A minibinder against a DipZ thioredoxin-like domain protein

The starting design is an 88-residue minibinder that lays its first strand along a strand of the target and rests a helix against the neighbouring surface. The target is a DipZ thioredoxin-like C-terminal domain-containing protein from Actinomycetota, possibly just one domain of it. All structures and binding outcomes here come from a model, and none is measured.

Target sequence: MPLNGFALDGVWRVADESATARGGSALEAHFQARRVFLVLSSKGNRRRAVRVLLDGRPVSAAEAGADVRDGRLEVAAQRLYRLVSLPEVEDRTLRLELPPDVTGYAFTFG

Starting design: SNYYYPQAVTIYPESDDEDGLDENGNRKIRIEVALTVLNLKTGKTQRVSKYFDVPASLSEDEKIRIGLQRLKEFREYVKKNIDKVKFQ

The predicted pose of the binder on its target:
């Protein structure tokens, strides 16, 4: 998996610029950055919970971005979600575990 | 469409040396916009990217907004020129 890229695991419905979770779905990103953001949406703006793992463990409060609580992200409206916030640049692997009908678009690493 | 465009923006950290300065001596940072073009028929991929600089003084939100806008523009350019993409 390329640095600051991402890979899809499980079942997905793929469009040009997005992928929608369909079952057993995960996104993995190997990154070198301080912060990680992702544009996400949820079908019908219904709240859906995404699990956020860093290096195989749920993100801690110290590692979590502003939109993540207790290792979980509530996705509803289509917007940029703040997933990871570290005090310094690190080389880590993010894994998102998504329920059906959550759509991923673009990562930002900063 | 026969293609999927996994996409990302990377905002690189500021360099403390002369590489972190523009022609006028102002601090700059580098942003990369990248696509992995996946041919859905063949399974072959090709990464394409470009870099640009912005003032280091911009807020994080401004850097992200600019990065995402430039990514959208780059994607449209690649889609219009998809026949020129050489898959390895």
């Amino acid at each position: 998996m390329p640095l600051n890229g991402f890979a899809l695991d499980g079942v997905w419905r793929v469009a040009d610029e997005s992928a929608t979770a369909r079952g057993g779905s995960a996104l993995e990103a190997h990154f070198q950055a301080r912060r990680v953001f992702l544009v996400l949406s949820s079908k019908g703006n219904r709240r859906r919970a995404v699990r956020v793992l860093l290096d195989g463990r749920p993100v801690s409060a110290a590692e979590a971005g502003a939109d993540v609580r207790d290792g979980r992200l509530e996705v509803a409206a289509q917007r940029l979600y703040r997933l990871v916030s570290l005090p310094e640049v690190e080389d880590r692997t993010l894994r998102l575990e998504l329920p059906p009908d959550v759509t991923g678009y673009a990562f930002t690493f900063g | 469409s026969n293609y999927y465009y996994p996409q990302a923006v990377t905002i690189y950290p500021e360099s403390d040396d002369e590489d972190g300065l523009d022609e006028n001596g102002n601090r700059k940072i580098r942003i990369e916009v990248a696509l992995t073009v996946l041919n859905l028929k063949t399974g072959k991929t090709q990464r394409v990217s470009k870099y640009f600089d912005v003032p280091a003084s911009l807020s994080e939100d401004e850097k992200i907004r600019i990065g995402l806008q430039r990514l959208k523009e780059f994607r449209e350019y690649v889609k219009k020129n998809i026949d020129k993409v050489k898959f390895q």

In the binder's first strand, Val9 and Ile11 pair backbone to backbone with target Phe107 and Phe109, Tyr5 pairs with target Asp16, and Tyr4 lies on target Leu8, Val14 and Ser18. From the helix, Ile64 covers target Phe37, Leu80 and Thr108, while Glu60, Asp61, Arg75 and Lys79 form salt bridges with target Arg35, Arg82, Glu17 and Asp16, respectively. Each mutant is built on and compared with the baseline, the best design up to that point. Swaps always refer to binder residues.

Thr45His is predicted to weaken binding. Neither side chain at this third-strand position has a lasting contact with the target, yet the binder shifts: its Tyr4 leaves target Val14, and its Tyr5 comes away from target Asp16. The effect seems indirect, and the swap is dropped.

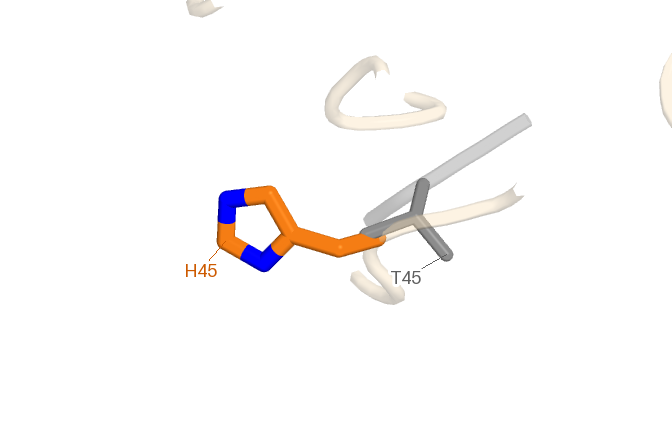
Thr45His, with no target residue near enough to draw; close-ups show the old side chain in gray, the new in orange and target residues in blue. In every panel, a dashed line is a polar contact in that particular model; the discussion ignores those that don't recur across predictions.

With Gln7Arg, predicted affinity decreases sharply. Gln7, in the first strand, hydrogen-bonds to the backbone of target Glu17 and rests against target Tyr105 and Ala106. The mutant has no reliable placement, so its contacts are unknown, but a longer, charged side chain may fit this spot poorly.

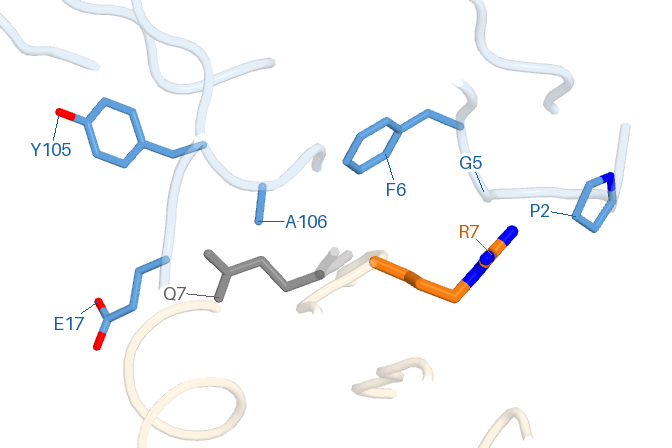
Gln7Arg with target Pro2, Gly5, Phe6, Glu17, Tyr105 and Ala106.

Ile11Asp + Glu60Tyr is expected to be a much weaker binder, and the model cannot dock it with confidence. One swap puts a charge where Ile11 lies against target Thr108; the other removes the helix's salt bridge to target Arg35. Either could be responsible.

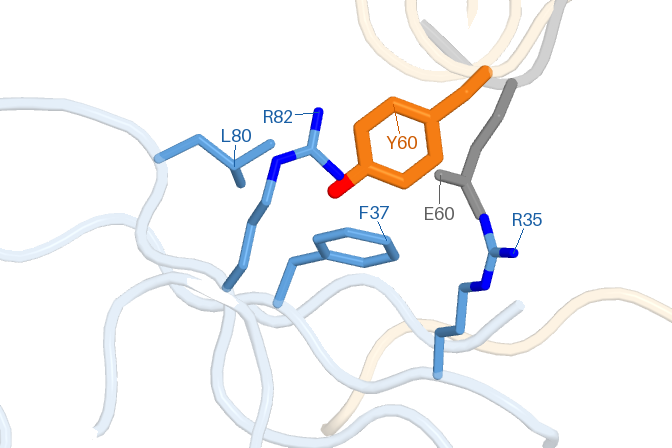
Glu60Tyr, laid onto the baseline's pose, with target Arg35, Phe37, Leu80 and Arg82.

Val9Tyr is predicted to impair binding severely. Val9 sits within the strand pairing, bonded to the backbones of target Phe107 and Phe109 with its side chain on target Thr108. No dependable complex emerges with tyrosine, whose ring may be too bulky to let the strands meet.

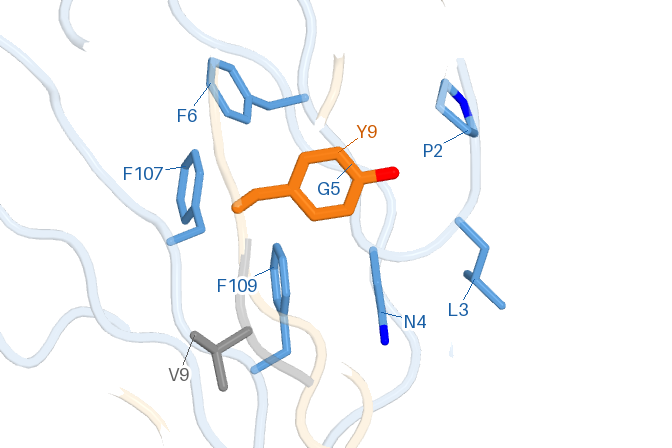
Val9Tyr, laid onto the baseline's pose, near target Phe6, Phe107 and Phe109.

Val9Lys also brings a large decrease in predicted affinity, again with no trustworthy pose. Lysine is long and charged, whereas valine is compact, nonpolar and well suited to strands. Together with the tyrosine result, this suggests that the pairing depends on the side chain as well as the backbone.

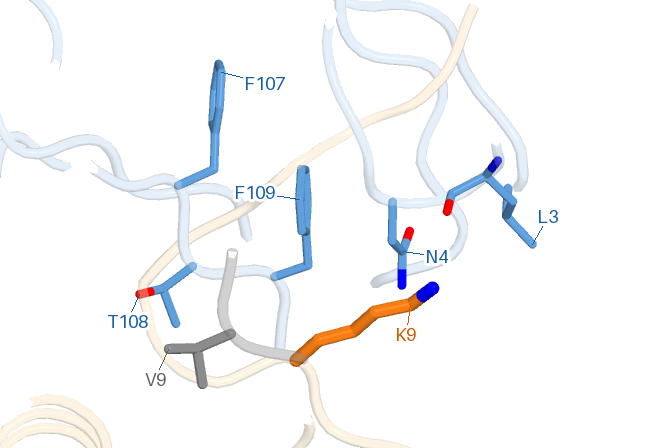
Val9Lys, laid onto the baseline's pose, near target Phe107, Thr108 and Phe109.

Arg75Glu is predicted to weaken binding greatly. Arg75 reaches from the helix to lie against target Glu17 and form a salt bridge. The mutant's position is uncertain, but reversing the charge would turn that attraction into repulsion. The starting design remains the baseline.

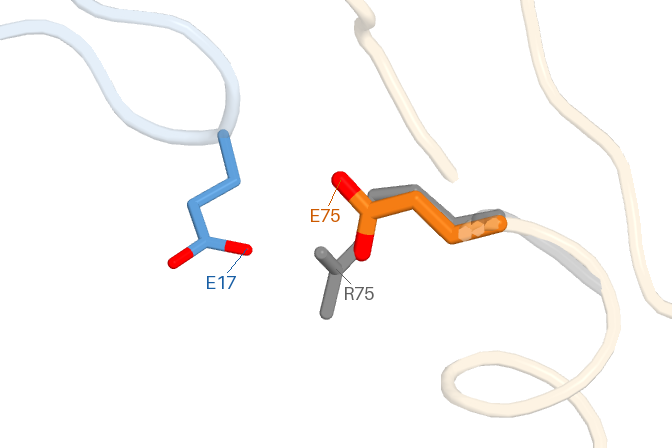
Arg75Glu, laid onto the baseline's pose, with target Glu17.

With Ala8Ser + Glu60Gln, the modelled interface improves greatly. Ser8 touches target Phe109 just as alanine did. Gln60 gives up the salt bridge to target Arg35 and the contact with target Phe37, but stays against Arg35 and gains a hydrogen bond to the backbone of Gly110, the target's last residue. An amide can donate such a bond, which a charged glutamate cannot. This mutant alone does not apportion the credit, and both swaps enter the baseline.

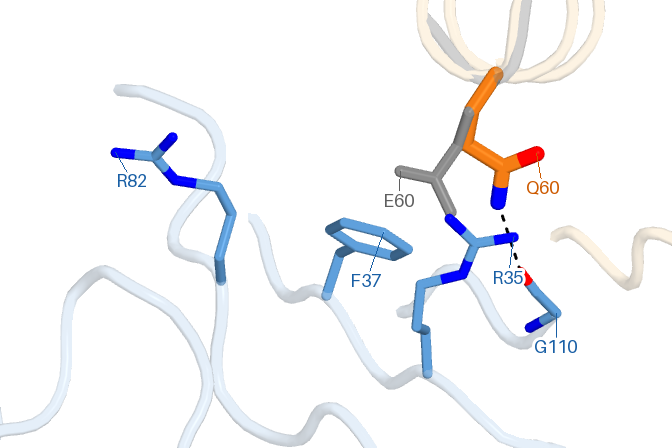
Glu60Gln with target Arg35, Phe37, Arg82 and Gly110.

Tyr4Leu is expected to bind far more weakly. In the baseline, the ring of Tyr4 spreads over target Leu8, Val14, Ser18 and Ala19, while leucine holds no consistent contact. Being hydrophobic is apparently not enough here; the patch seems to need the ring's reach and breadth.

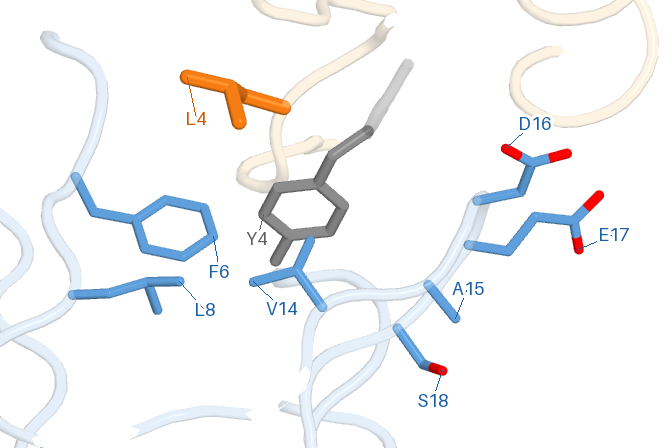
Tyr4Leu near target Leu8, Val14 and Ser18.

Predicted affinity decreases with Gln46Arg + Gln60Glu. Position 46, in the third strand, stays clear of the target before and after. Glu60 recovers the salt bridge to target Arg35 but loses the bond to target Gly110. That is consistent with glutamine being the better fit, although an indirect effect of Arg46 cannot be excluded.

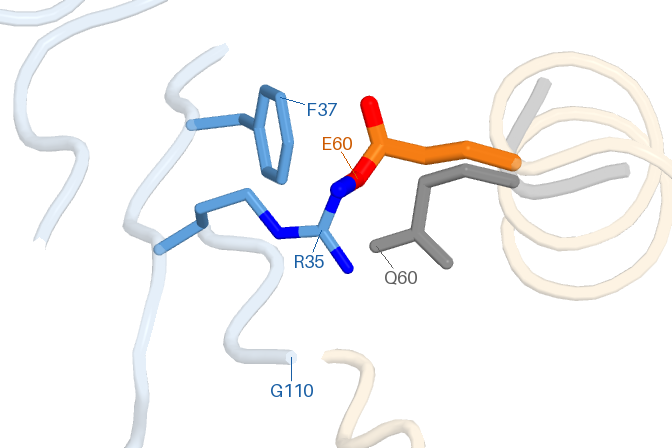
Gln60Glu with target Arg35, Phe37 and Gly110.

The modelled interface deteriorates badly with Tyr5Phe + Ile64His. Residue 5 abandons its backbone pairing with target Asp16 and settles among target Leu8, Ser18, Ala19, Leu27, Gly104 and Tyr105. His64 keeps isoleucine's contacts with target Phe37 and Leu80 and hydrogen-bonds to target Thr108. Elsewhere, binder Gln7 and Leu68 gain contacts while binder Ile11 leaves Thr108. The new contacts evidently do not compensate, perhaps because strand pairing is lost or a polar ring now sits on a largely nonpolar patch.

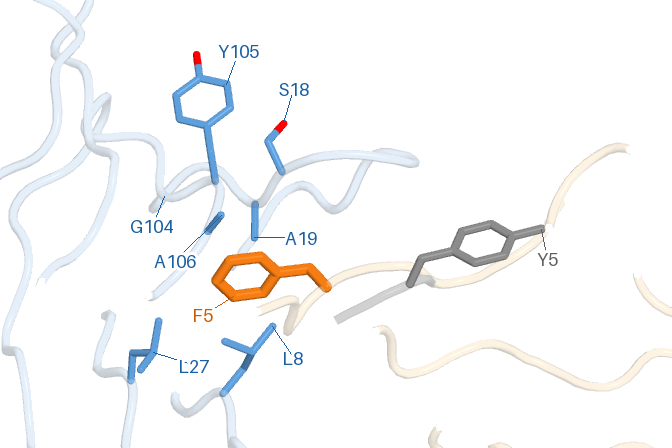
Tyr5Phe, with the old binder laid onto the new pose, near target Leu8, Ala19, Leu27 and Tyr105.

Gln7Tyr + Val9Ala is predicted to impair binding heavily, leaving no credible docked structure. Both residues pair with the backbone of target Phe107 in the baseline. Tyrosine replaces the amide that bonds to target Glu17, and alanine offers less side chain to target Thr108, but their effects cannot be separated.

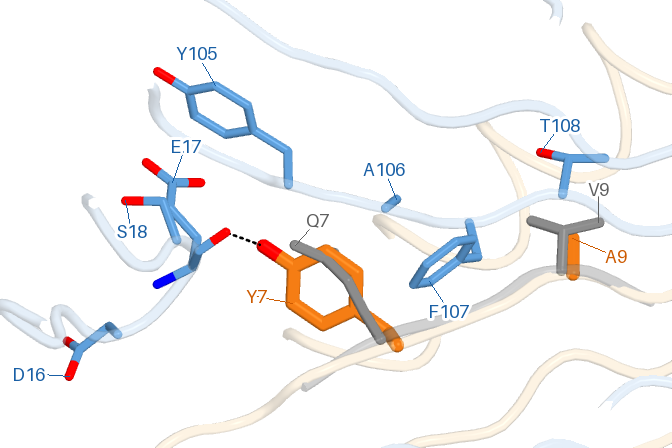
Gln7Tyr + Val9Ala near target Glu17, Ala106, Phe107 and Thr108.

Ser8Ala is predicted to strengthen binding. Both residues touch target Phe109, and a methyl group plausibly suits that aromatic neighbour better than a hydroxyl does. This mutant becomes the baseline. It differs from the starting design only by Glu60Gln, so the earlier gain can now be assigned to that swap.

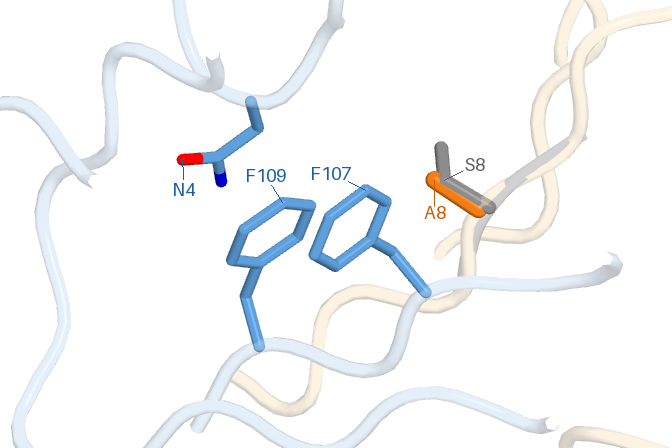
Ser8Ala with target Asn4, Phe107 and Phe109.

Gln7Met + Ile11Thr is expected to be a weaker binder. The pose moves, and Met7 lodges among target Phe6, Leu27, Gly104, Tyr105 and Phe107, without the hydrogen bonds Gln7 made to target Glu17 and Phe107. Thr11 meets target Asn4 instead of pairing with target Phe109, and binder residues 4 to 6 also rearrange their contacts. Nonpolar packing seems a poor trade for the original strand alignment, whichever swap drives the shift.

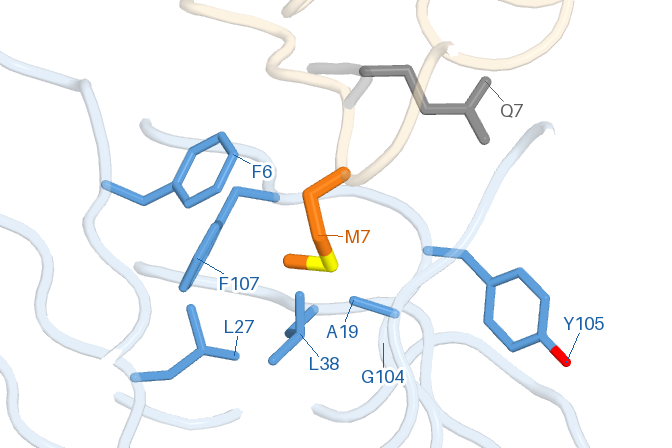
Gln7Met, with the old binder laid onto the new pose, near target Phe6, Leu27, Tyr105 and Phe107.

Predicted affinity decreases steeply for Tyr5Ser + Gln60Arg. Ser5 only grazes target Phe6, Asp16 and Tyr105, where tyrosine paired with and rested on Asp16. Arg60 still lies against target Arg35, but now brings two positive charges together. A contact between binder Leu40 and target Val14 also disappears. Both swaps offer plausible causes.

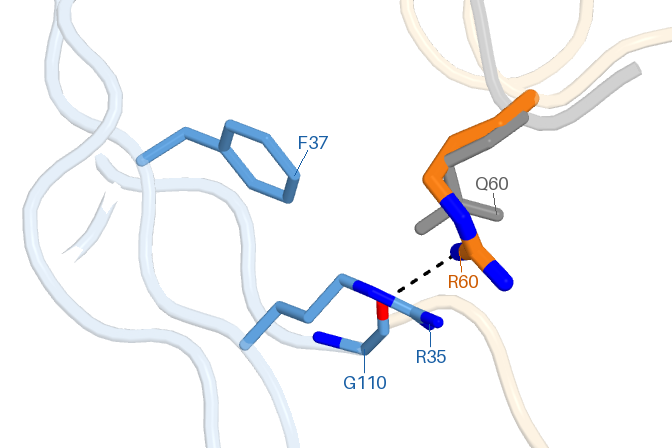
Gln60Arg with target Arg35, Phe37 and Gly110.

Gln7Lys is predicted to weaken binding markedly. Lysine keeps the hydrogen bond to the backbone of target Glu17, the contact with target Ala106 and the pairing with target Phe107, so the contacts do not explain the loss. Given the arginine result, a positive charge may be costly at this position.

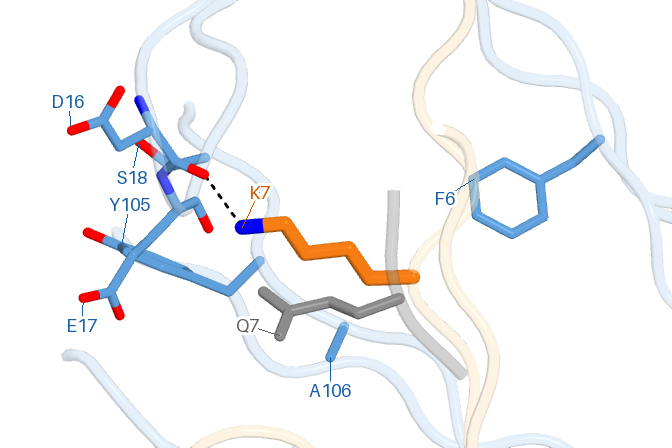
Gln7Lys near target Glu17, Tyr105 and Ala106.

With Leu71Phe, the modelled interface deteriorates substantially. Leu71, on the helix, only brushes target Ala106, and phenylalanine finds no lasting partner. Binder Tyr4 gains a contact with target Asp16, but binder Gln7 loses its bond to target Glu17, binder Ile11 leaves target Thr108, and binder Glu76 comes near the like-charged Glu17. The larger ring may disturb how the helix and strand sit together.

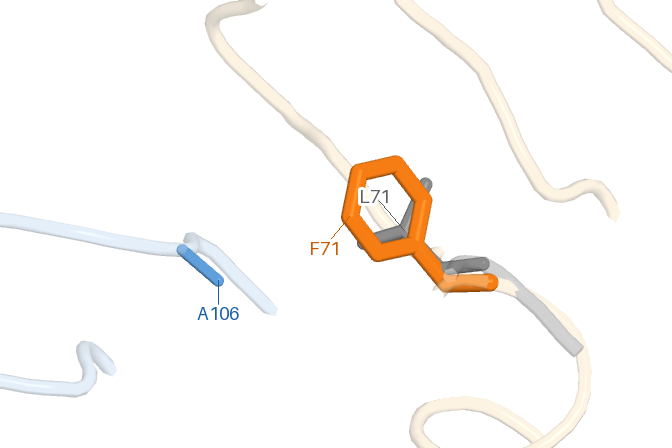
Leu71Phe with target Ala106.

Ser1Arg is expected to be a far weaker binder. Serine at the binder's N-terminus hydrogen-bonds to target Asp16. Arginine might seem a natural partner for that acid, but it settles on nothing. Binder Tyr5 also loses its hold on Asp16, and binder Tyr4 leaves target Ser18, suggesting that the small serine helps secure this end of the strand.

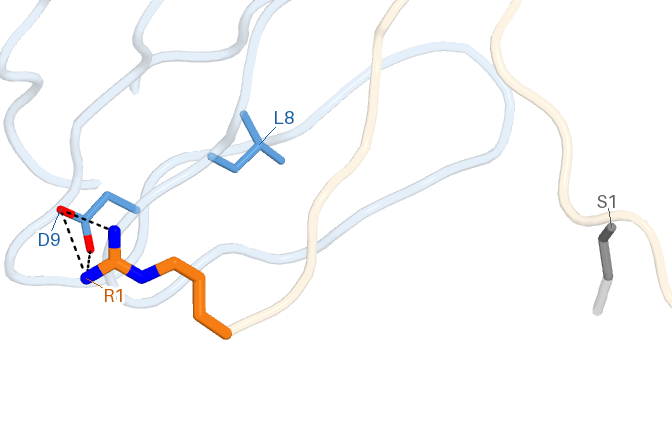
Ser1Arg, with the old binder laid onto the new pose, near target Leu8 and Asp9.

Pro6Gln is predicted to improve binding. Glutamine keeps proline's contact with target Phe6 and adds a hydrogen bond to that residue's backbone, a likely source of the gain. Binder Tyr4 picks up target Ala19. Binder Glu76 comes close to target Glu17, but any repulsion appears to be outweighed, and the swap is kept.

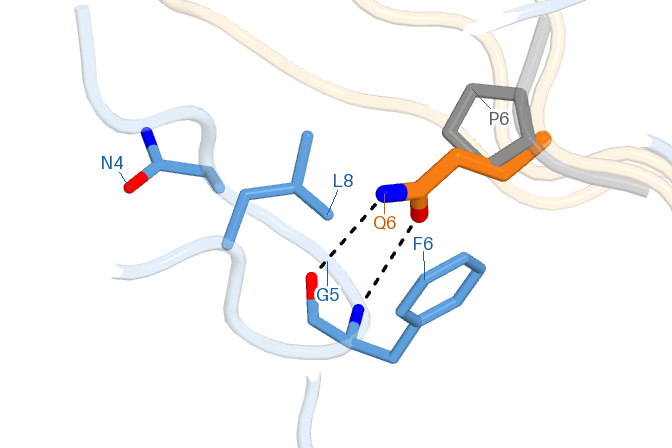
Pro6Gln with target Asn4, Gly5, Phe6 and Leu8.

The best design overall is therefore Pro6Gln + Glu60Gln. It has a confidently modelled interface and is predicted to bind far more strongly than the starting design.

Final design: SNYYYQQAVTIYPESDDEDGLDENGNRKIRIEVALTVLNLKTGKTQRVSKYFDVPASLSQDEKIRIGLQRLKEFREYVKKNIDKVKFQ

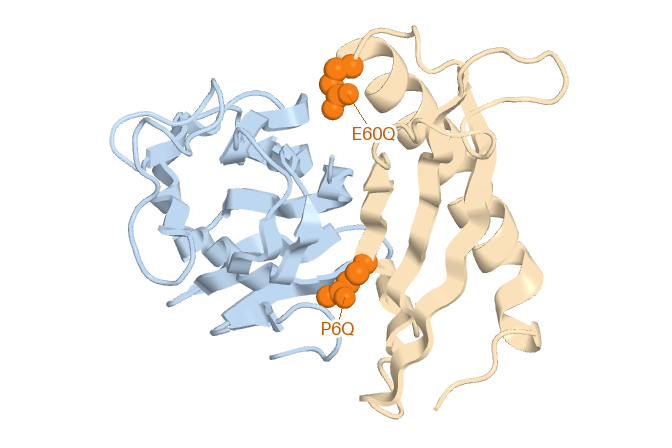
The whole final complex, with the target in pale blue, the binder in pale orange and side chains that differ from the start as orange spheres.

For this target, the predictions favor a binder strand that pairs with target Asp16, Phe107 and Phe109. Along it they favor a small hydrogen-bonding serine at position 1, a broad aromatic ring at 4, glutamines at 6 and 7 to reach the target's backbone, alanine at 8 and compact valine at 9. Tyr5 and Ile11 also carry the pairing, though they are only ever changed alongside other swaps.

On the helix, the predictions favor neutral glutamine at 60, beside target Arg35 and Gly110, and a positive charge at 75, facing target Glu17. The best design also retains nonpolar Ile64, likewise never changed alone, and the untested salt bridges of Asp61 and Lys79. The predictions disfavor long positive side chains at 1 and 7, bulk or charge at 9, leucine at 4, phenylalanine at 71 and an acid at 75, and they give no support to extra nonpolar contacts that come at the expense of the strand pairing.